Designing a minibinder against an Ig-like domain-containing protein

The target was an Ig-like domain-containing protein from Cyprininae.

Target sequence: FYAIKPVFNSLLSSSAGVFSFSELSFTVEPKDVAASHGERVILDCQAQGESPVGVRWRKNGLQLHESGRLRVLSNGSLCISSSAQSDEGFYQCLAQNRYGAVLSQRSRLTISSRILTKTCTTSPKPKEK

Starting binder sequence: EKLYGPYEKDDTIYNFEFDKNLKLLKARVVRWDDPPQIPLDPQDPEVQKIFKIFLEEYKKENQ

Co-folded model of the target and the binder:
């Protein structure tokens, strides 16, 4: 427990450009996903900030709407119940509260027809990492 | 007392902070292609132009 933070506060903080500590931020951002046609896909997104925090999704910059196949879960993640080739693209989630909006990094969803390229390629990439 | 509102145009999102007299106090921008948020000068004429457009929508929602 440190009450000494006044020095640290003045160093960090009080200058212009610093927003409230309750400012919106992501705790989980979506990652790239590869899936086979027909698989259920979940793209993760979780944000924190002053409630209420709403989450919505875009694909290739266009807003997604919920449907029987596309649902935004209570934690903010996007569920695609039966993925199709048309679901390929770049996804982002936007989190919003009364103070503003923040945008996640892009997540690439690839729907694989998978087998064709593996039989044609010589070998897996030995040194990708 | 501070008021807030995001404004989204094309590939750009503005995060405005303003007062009850509708005077712009702070602004930030983020782009769909370039996620890092960038602070904007609230006195910049281009920022003020976009803020006025945002205010037109804000006033409609608050009537």
């Amino acid at each position: 427990f440190y009450a000494i933070k006044p020095v640290f506060n003045s160093l960090l903080s009080s200058s212009a450009g610093v927003f409230s500590f309750s400012e919106l931020s992501f705790t989980v951002e979506p990652k790239d996903v590869a899936a086979s046609h027909g698989e259920r896909v979940i793209l993760d997104c979780q944000a924190q900030g002053e409630s209420p925090v709403g989450v919505r999704w875009r694909k290739n910059g266009l807003q997604l709407h919920e449907s029987g196949r596309l649902r935004v879960l209570s934690n903010g993640s996007l569920c695609i119940s039966s993925s199709a080739q048309s679901d390929e693209g770049f996804y982002q989630c936007l989190a919003q509260n009364r103070y503003g909006a923040v945008l996640s990094q892009r997540s690439r969803l690839t729907i694989s027809s998978r087998i064709l390229t593996k039989t044609c390629t010589t070998s897996p990439k030995p040194k990708e990492k | 007392e501070k008021l807030y509102g995001p404004y989204e145009k094309d590939d750009t999102i503005y995060n405005f902070e303003f007062d009850k007299n509708l005077k712009l106090l702070k602004a930030r921008v983020v782009r769909w292609d370039d996620p890092p948020q960038i602070p904007l000068d609230p006195q910049d004429p281009e920022v003020q132009k976009i803020f006025k457009i945002f205010l037109e929508e804000y006033k409609k929602e608050n009537q």

Nothing was measured in a laboratory: the structures were predicted, and each effect was judged by how the model scored the interface.

The first step, T12V+L22Y+E56K, left the score about level with the starting binder, which remained the baseline. It removed a hydroxyl from the binder's second strand, put an aromatic ring in a loop and reversed a charge on the helix. Neither version could be placed reliably on the target, so their contacts could not be compared.

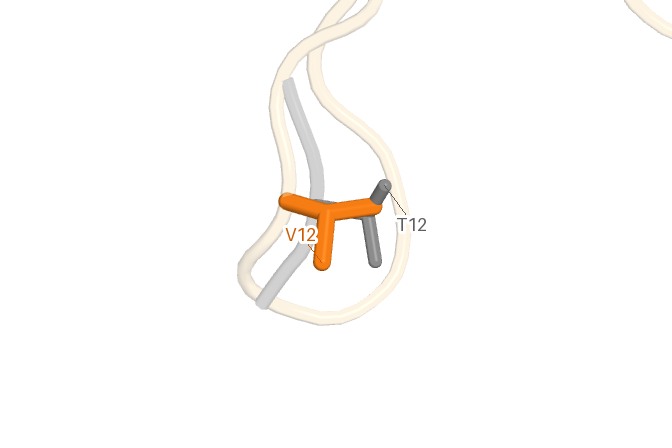
T12V, with the old binder laid onto the new pose, the old side chain gray and the new one orange; target residues are blue in these close-ups, but none is near enough here. Only one of the repeated predictions is pictured each time, with dashes for its possible hydrogen bonds; the text counts only contacts that most of the models share.

E17L+K26F+W32L brought a predicted loss. Two charged strand residues became hydrophobic, while the binder's loop residue Trp32 gave up its broad ring for a smaller side chain. With no dependable pose, the loss could not be traced to any one change.

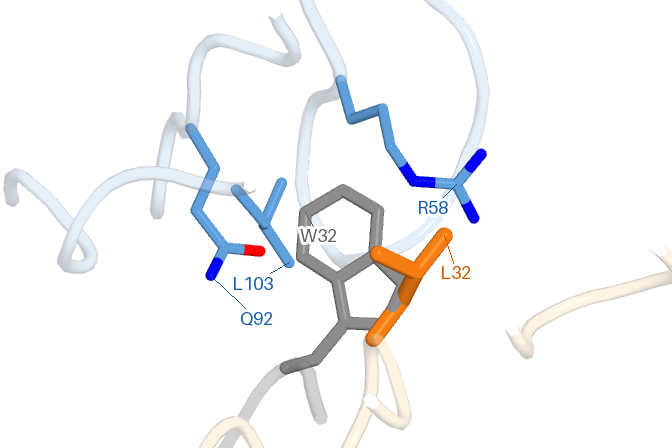
W32L beside target Arg58, Gln92 and Leu103.

E8T+K26R+R28W made no appreciable difference and was not kept. The binder's first strand lost an acid, and its third kept one positive charge while trading another for tryptophan. The added aromatic surface did not settle the binder onto a site.

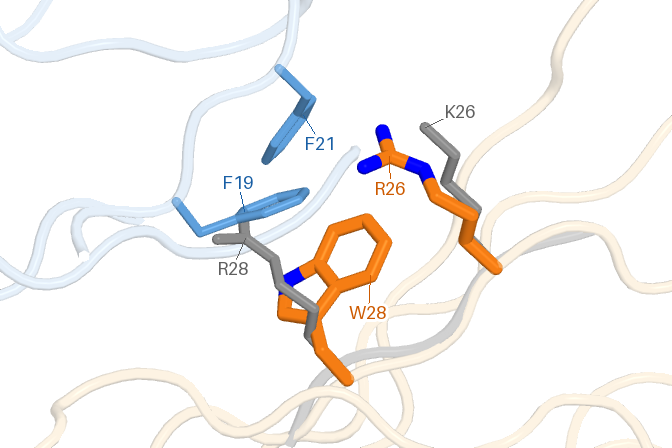
R28W and K26R with target Phe19 and Phe21, the old binder overlaid on the new pose.

E8D+N15I+E17N was inferior by the score. It shortened the acid on the binder's first strand and, on the second, made Asn15 hydrophobic and neutralized Glu17. The placement remained too uncertain to supply a reason.

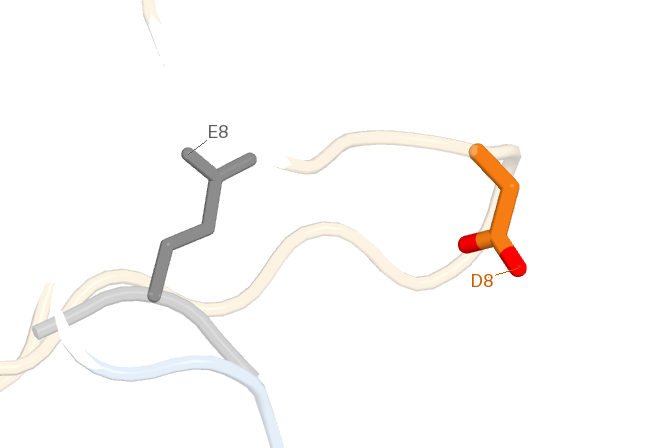
E8D, with the old binder overlaid on the new pose and no target residue in range.

I13V+N15Y+R31L also gave a predicted loss. On the binder's strands, Ile13 lost a carbon, Asn15 became a bulky aromatic and Arg31 lost its charge. Again there were no trustworthy contacts to interpret.

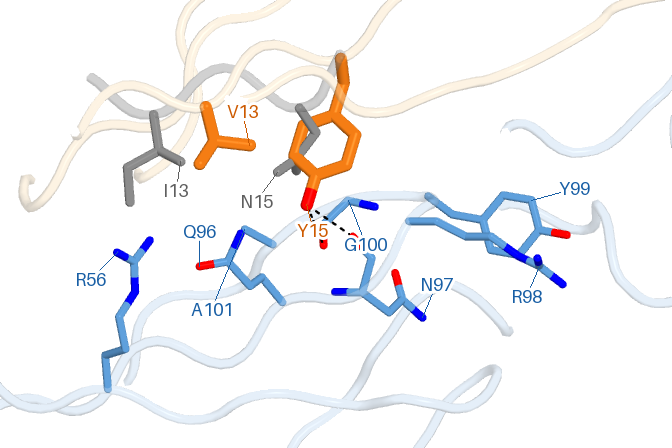
N15Y and I13V with target Arg56 and the stretch from Gln96 to Ala101.

With E8L+N15W+R31Y, the design scored as inferior to the baseline. Each binder strand exchanged a polar side chain for a hydrophobic or aromatic one. Such groups generally help when they meet a complementary surface, and no convincing fit emerged here.

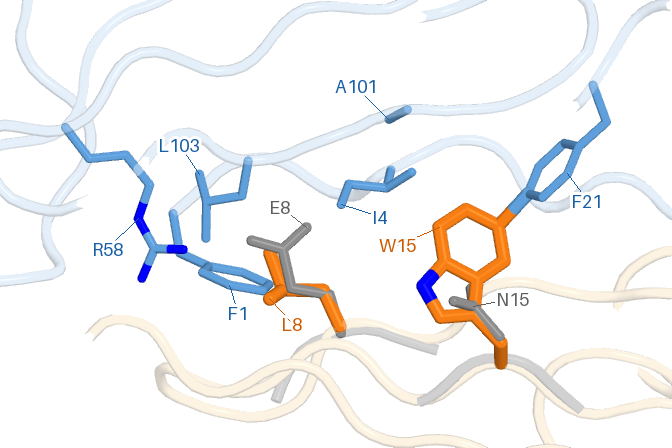
E8L and N15W with target residues including Phe21, Arg58, Ala101 and Leu103, the old binder overlaid on the new pose.

Y4G+E8D+N15K produced a predicted loss. The binder lost the ring of Tyr4, shortened Glu8 and gained a positive charge at position 15. Glycine tends to destabilize strands, which may have contributed, but no reliable pose was available to test that idea.

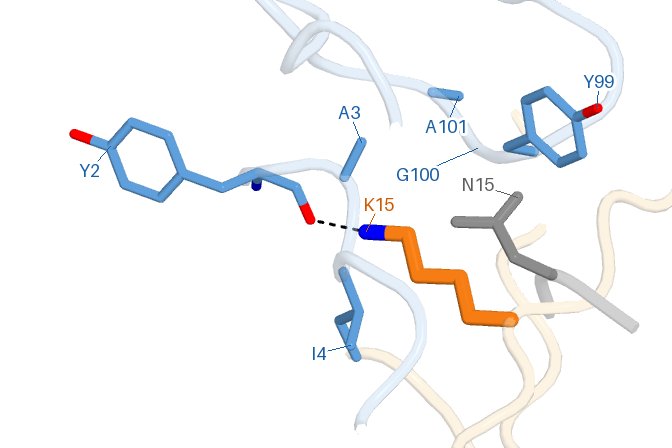
N15K near target residues including Tyr99, Gly100 and Ala101.

I13L+R31P+P35R was likewise inferior by the score, with the docking still unresolved. It altered the branching at binder position 13, put proline into the third strand and removed one from a loop. Proline restricts the backbone, so a disturbed local shape was one possible cause.

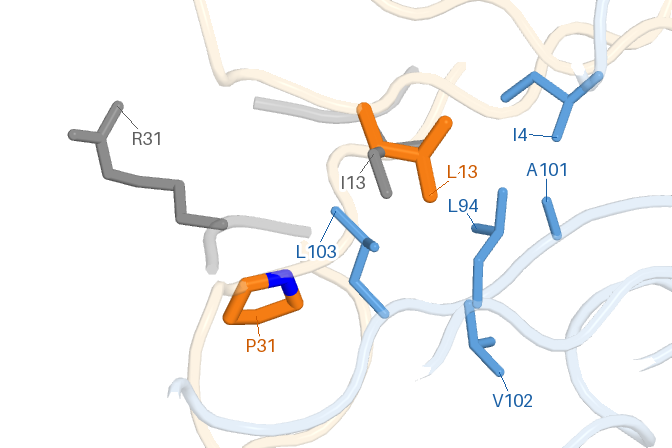
I13L and R31P with target Ile4, Leu94 and Ala101 to Leu103, the old binder overlaid on the new pose.

D10R+D33E+Q37M yielded neither a predicted gain nor a loss. These changes in the binder's loops reversed a charge, lengthened an acid and replaced an amide with a thioether, without establishing a binding site.

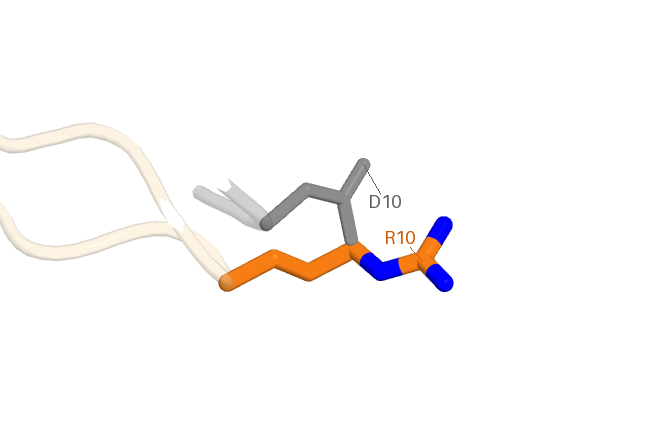
D10R, with no target residue close enough to draw.

After R28L+D33K+Q37R, the score was essentially unchanged. The binder's third strand lost a positive charge and the following loop gained two, but its position on the target stayed uncertain.

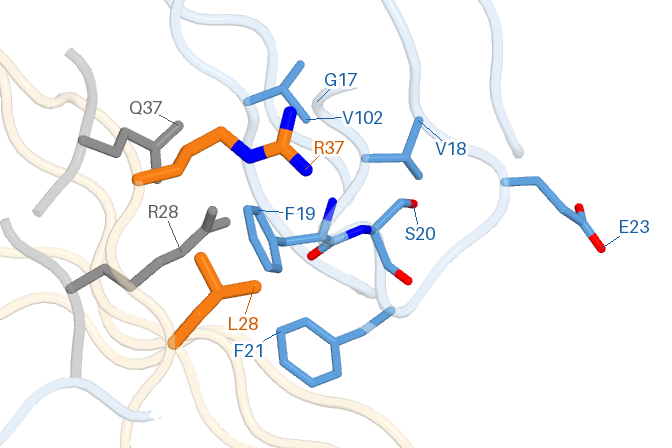
Q37R and R28L with target residues including Phe19, Phe21, Glu23 and Val102.

K2R+V29A+I38V roughly tied with the baseline. It preserved the charge near the binder's amino terminus and trimmed two hydrophobic side chains, one in the third strand and one in a loop. No clear pose followed.

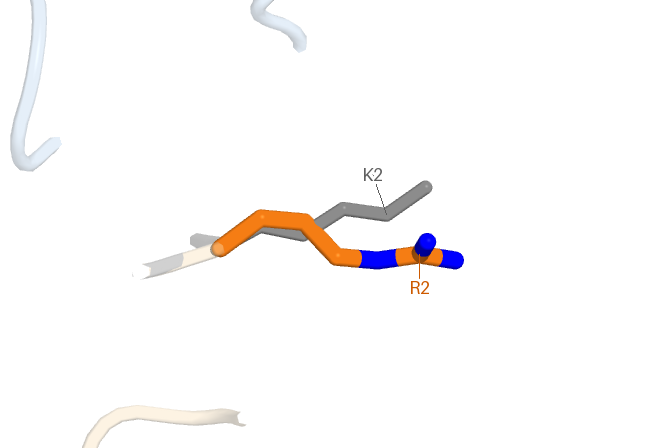
K2R, with the old binder overlaid on the new pose and no target residue nearby.

For E8N+N15D+E17F, the result was a predicted loss. The binder's strands lost two glutamates while acquiring an aspartate and a phenyl ring. The modelled contacts were too doubtful to explain the decline.

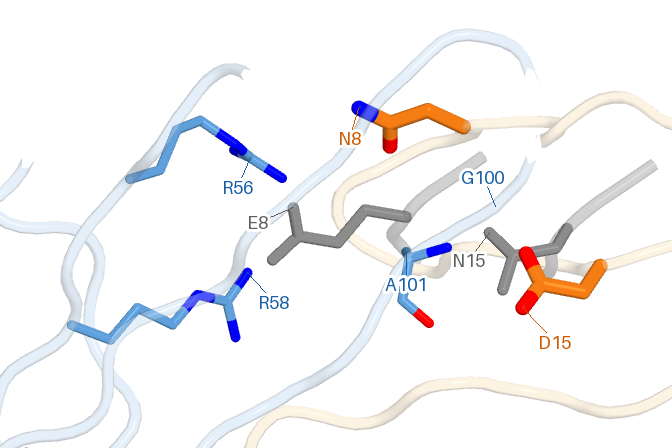
N15D and E8N with target Arg56, Arg58, Gly100 and Ala101.

T12V+K23N+I53K was neutral by the score. The binder's second strand lost a hydroxyl, a loop lysine became an amide and a helix isoleucine became charged. The pose remained undefined, and the starting sequence was still the baseline.

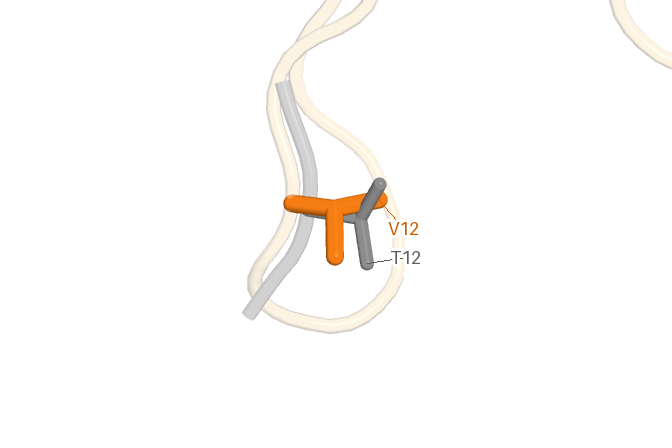
T12V, with the old binder overlaid on the new pose and no target residue within reach.

K23N+V30A+P36K gave a large predicted gain and became the baseline. For the first time, the model placed the binder with confidence. Yet its loop residues Asn23 and Lys36 made no consistent target contact, and Ala30, on the third strand, only grazed target Leu103. The benefit was therefore probably indirect: a smaller side chain at position 30, or a loop freed from one proline, might have let neighboring residues fit. K23N had already appeared in a neutral step, but with different partners, so no single change could be credited.

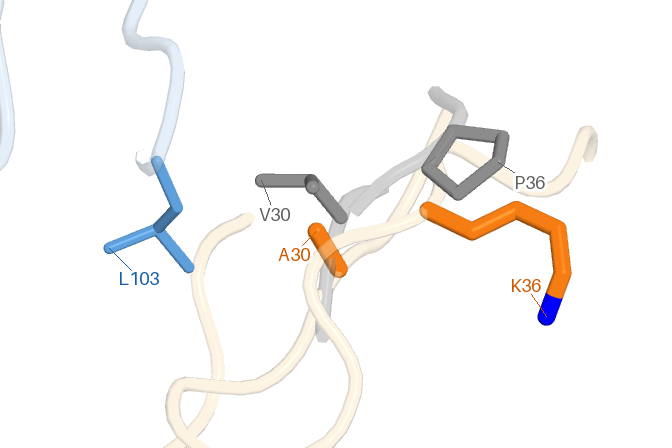
V30A and P36K with target Leu103.

Y4F+N15D+N62S was inferior to this new baseline by the score and was dropped. The binder's Tyr4, on the first strand, had rested against target Phe21 and Tyr99; in the shifted pose, phenylalanine retained only Tyr99. On the second strand, Asp15 preserved the hydrogen bond that Asn15 had made to the backbone of target Ala101 and added packing against target Gly100. Binder position 62, in the helix, had no persistent contact in either version. Reduced aromatic packing could have caused the loss, as could the cost of drawing a charged aspartate out of water.

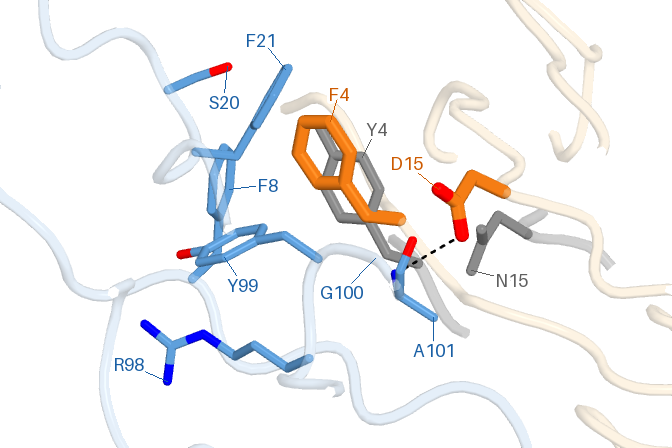
Y4F and N15D with target residues including Phe21, Tyr99, Gly100 and Ala101.

L22Y+I38V+E56K proved superior by the score and was carried forward. Neither the two loop positions nor the helix position held a target contact before or after. The pose shifted, however, and binder Pro6 came to lie against target Tyr99, a favorable kind of pairing between a proline ring and an aromatic one. This suggested an indirect effect on how the binder sat. All three changes had appeared in neutral steps on the starting sequence, so their value apparently depended on their combination or on the new background.

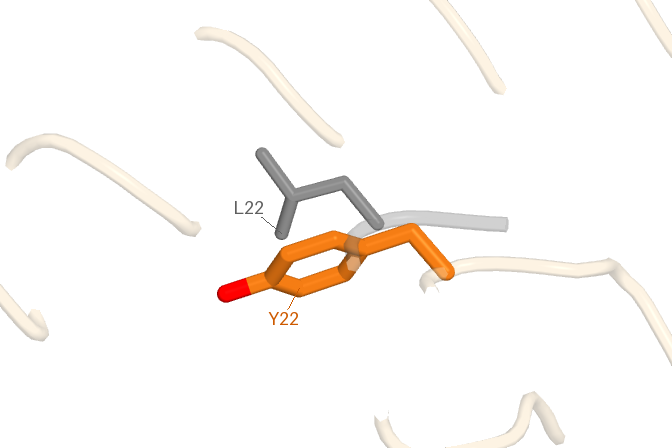
L22Y, with no target residue near enough to show.

E1Q+T12V+I53E scored about the same, leaving the baseline in place. The binder's terminal loop lost an acid, its second strand lost a hydroxyl and its helix gained an acid, all at positions that stayed out of regular contact with the target. Elsewhere, binder Gln37 formed a hydrogen bond to the backbone of target Ala101, showing that an extra modelled bond need not bring a predicted gain.

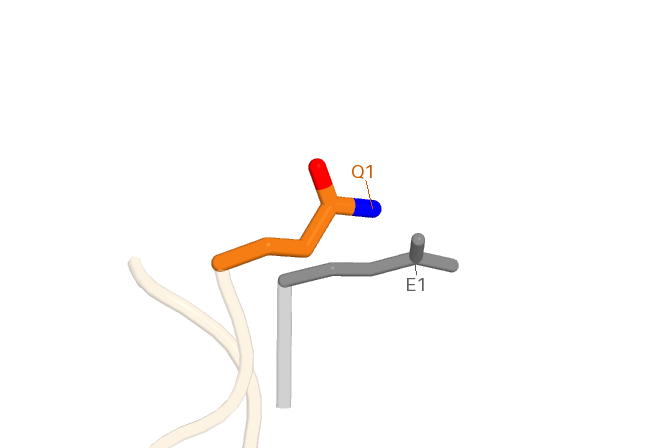
E1Q, with no target residue in drawing range.

G5P+R28H+R31H caused a large predicted loss and was discarded. The binder's Gly5 had brushed target Arg98 and Tyr99, whereas proline lightly met target Gln96. On the third strand, His28 lost the faint contact of Arg28 with target Glu23, while position 31 still grazed target Leu103. More tellingly, the pose moved, binder Tyr4 lost its packing against target Phe21 and Tyr99, and binder Pro6 lost its own against Tyr99. Proline lacks a backbone amide hydrogen and may have distorted the first strand between these two residues, although the histidines could also have contributed.

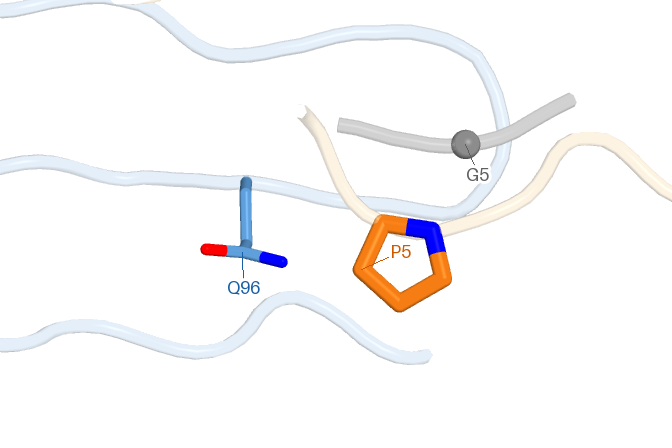
G5P with target Gln96, the old binder overlaid on the new pose.

The best design overall combined K23N+V30A+P36K with L22Y+I38V+E56K. It was far superior to the start by the score and had a confidently predicted interface.

Final binder sequence: EKLYGPYEKDDTIYNFEFDKNYNLLKARVARWDDPKQVPLDPQDPEVQKIFKIFLKEYKKENQ

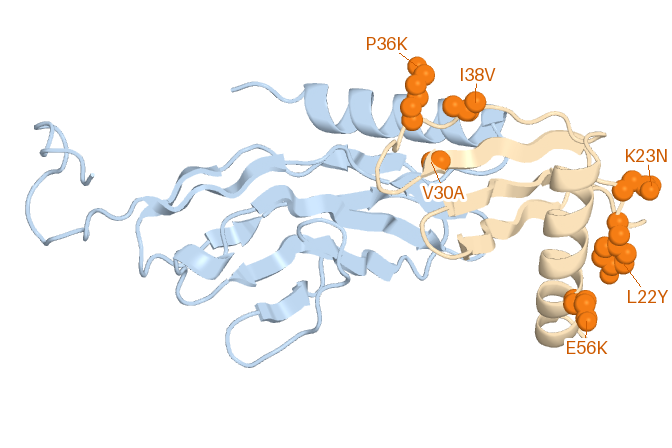
The whole final complex, with the target pale blue, the binder pale orange and the side chains that differ from the start as orange spheres.

The predictions favored an interface carried by residues present from the start, apparently helped into place by changes elsewhere. One hydrophobic group gathered around target Leu103. The binder's Trp32 spread its large ring across target Arg58, Gln92, Cys93, Leu94 and Leu103, and its backbone hydrogen-bonded to Gln92. The aliphatic binder Ile13 met target Leu94 and Leu103, while binder Pro35 lay against target Leu103, Ser104 and Gln105. A second group used rings on the binder's first strand: Tyr4 against target Phe21 and Tyr99, and Pro6 against target Gln96, Tyr99 and Gly100.

Around this packing, the modelled interface paired acids with the target's arginines. Binder Glu8 formed salt bridges with target Arg56 and Arg58, and binder Asp11 with Arg58. Neutral amides supplied hydrogen bonds, from binder Asn15 to the backbone of target Ala101 and from binder Asn62 to target Arg98.

For this target, then, the predictions favored a binder with aromatics at positions 4 and 32, compact nonpolar side chains at 6, 13 and 35, acids at 8 and 11, and amides at 15 and 62. They argued against proline at position 5 and against replacing Tyr4, Ile13, Asn15, Glu17, Arg31 or Trp32, since every step that did so gave a predicted loss. Those changes always came with others, often without a reliable pose, so each caution remained an inference.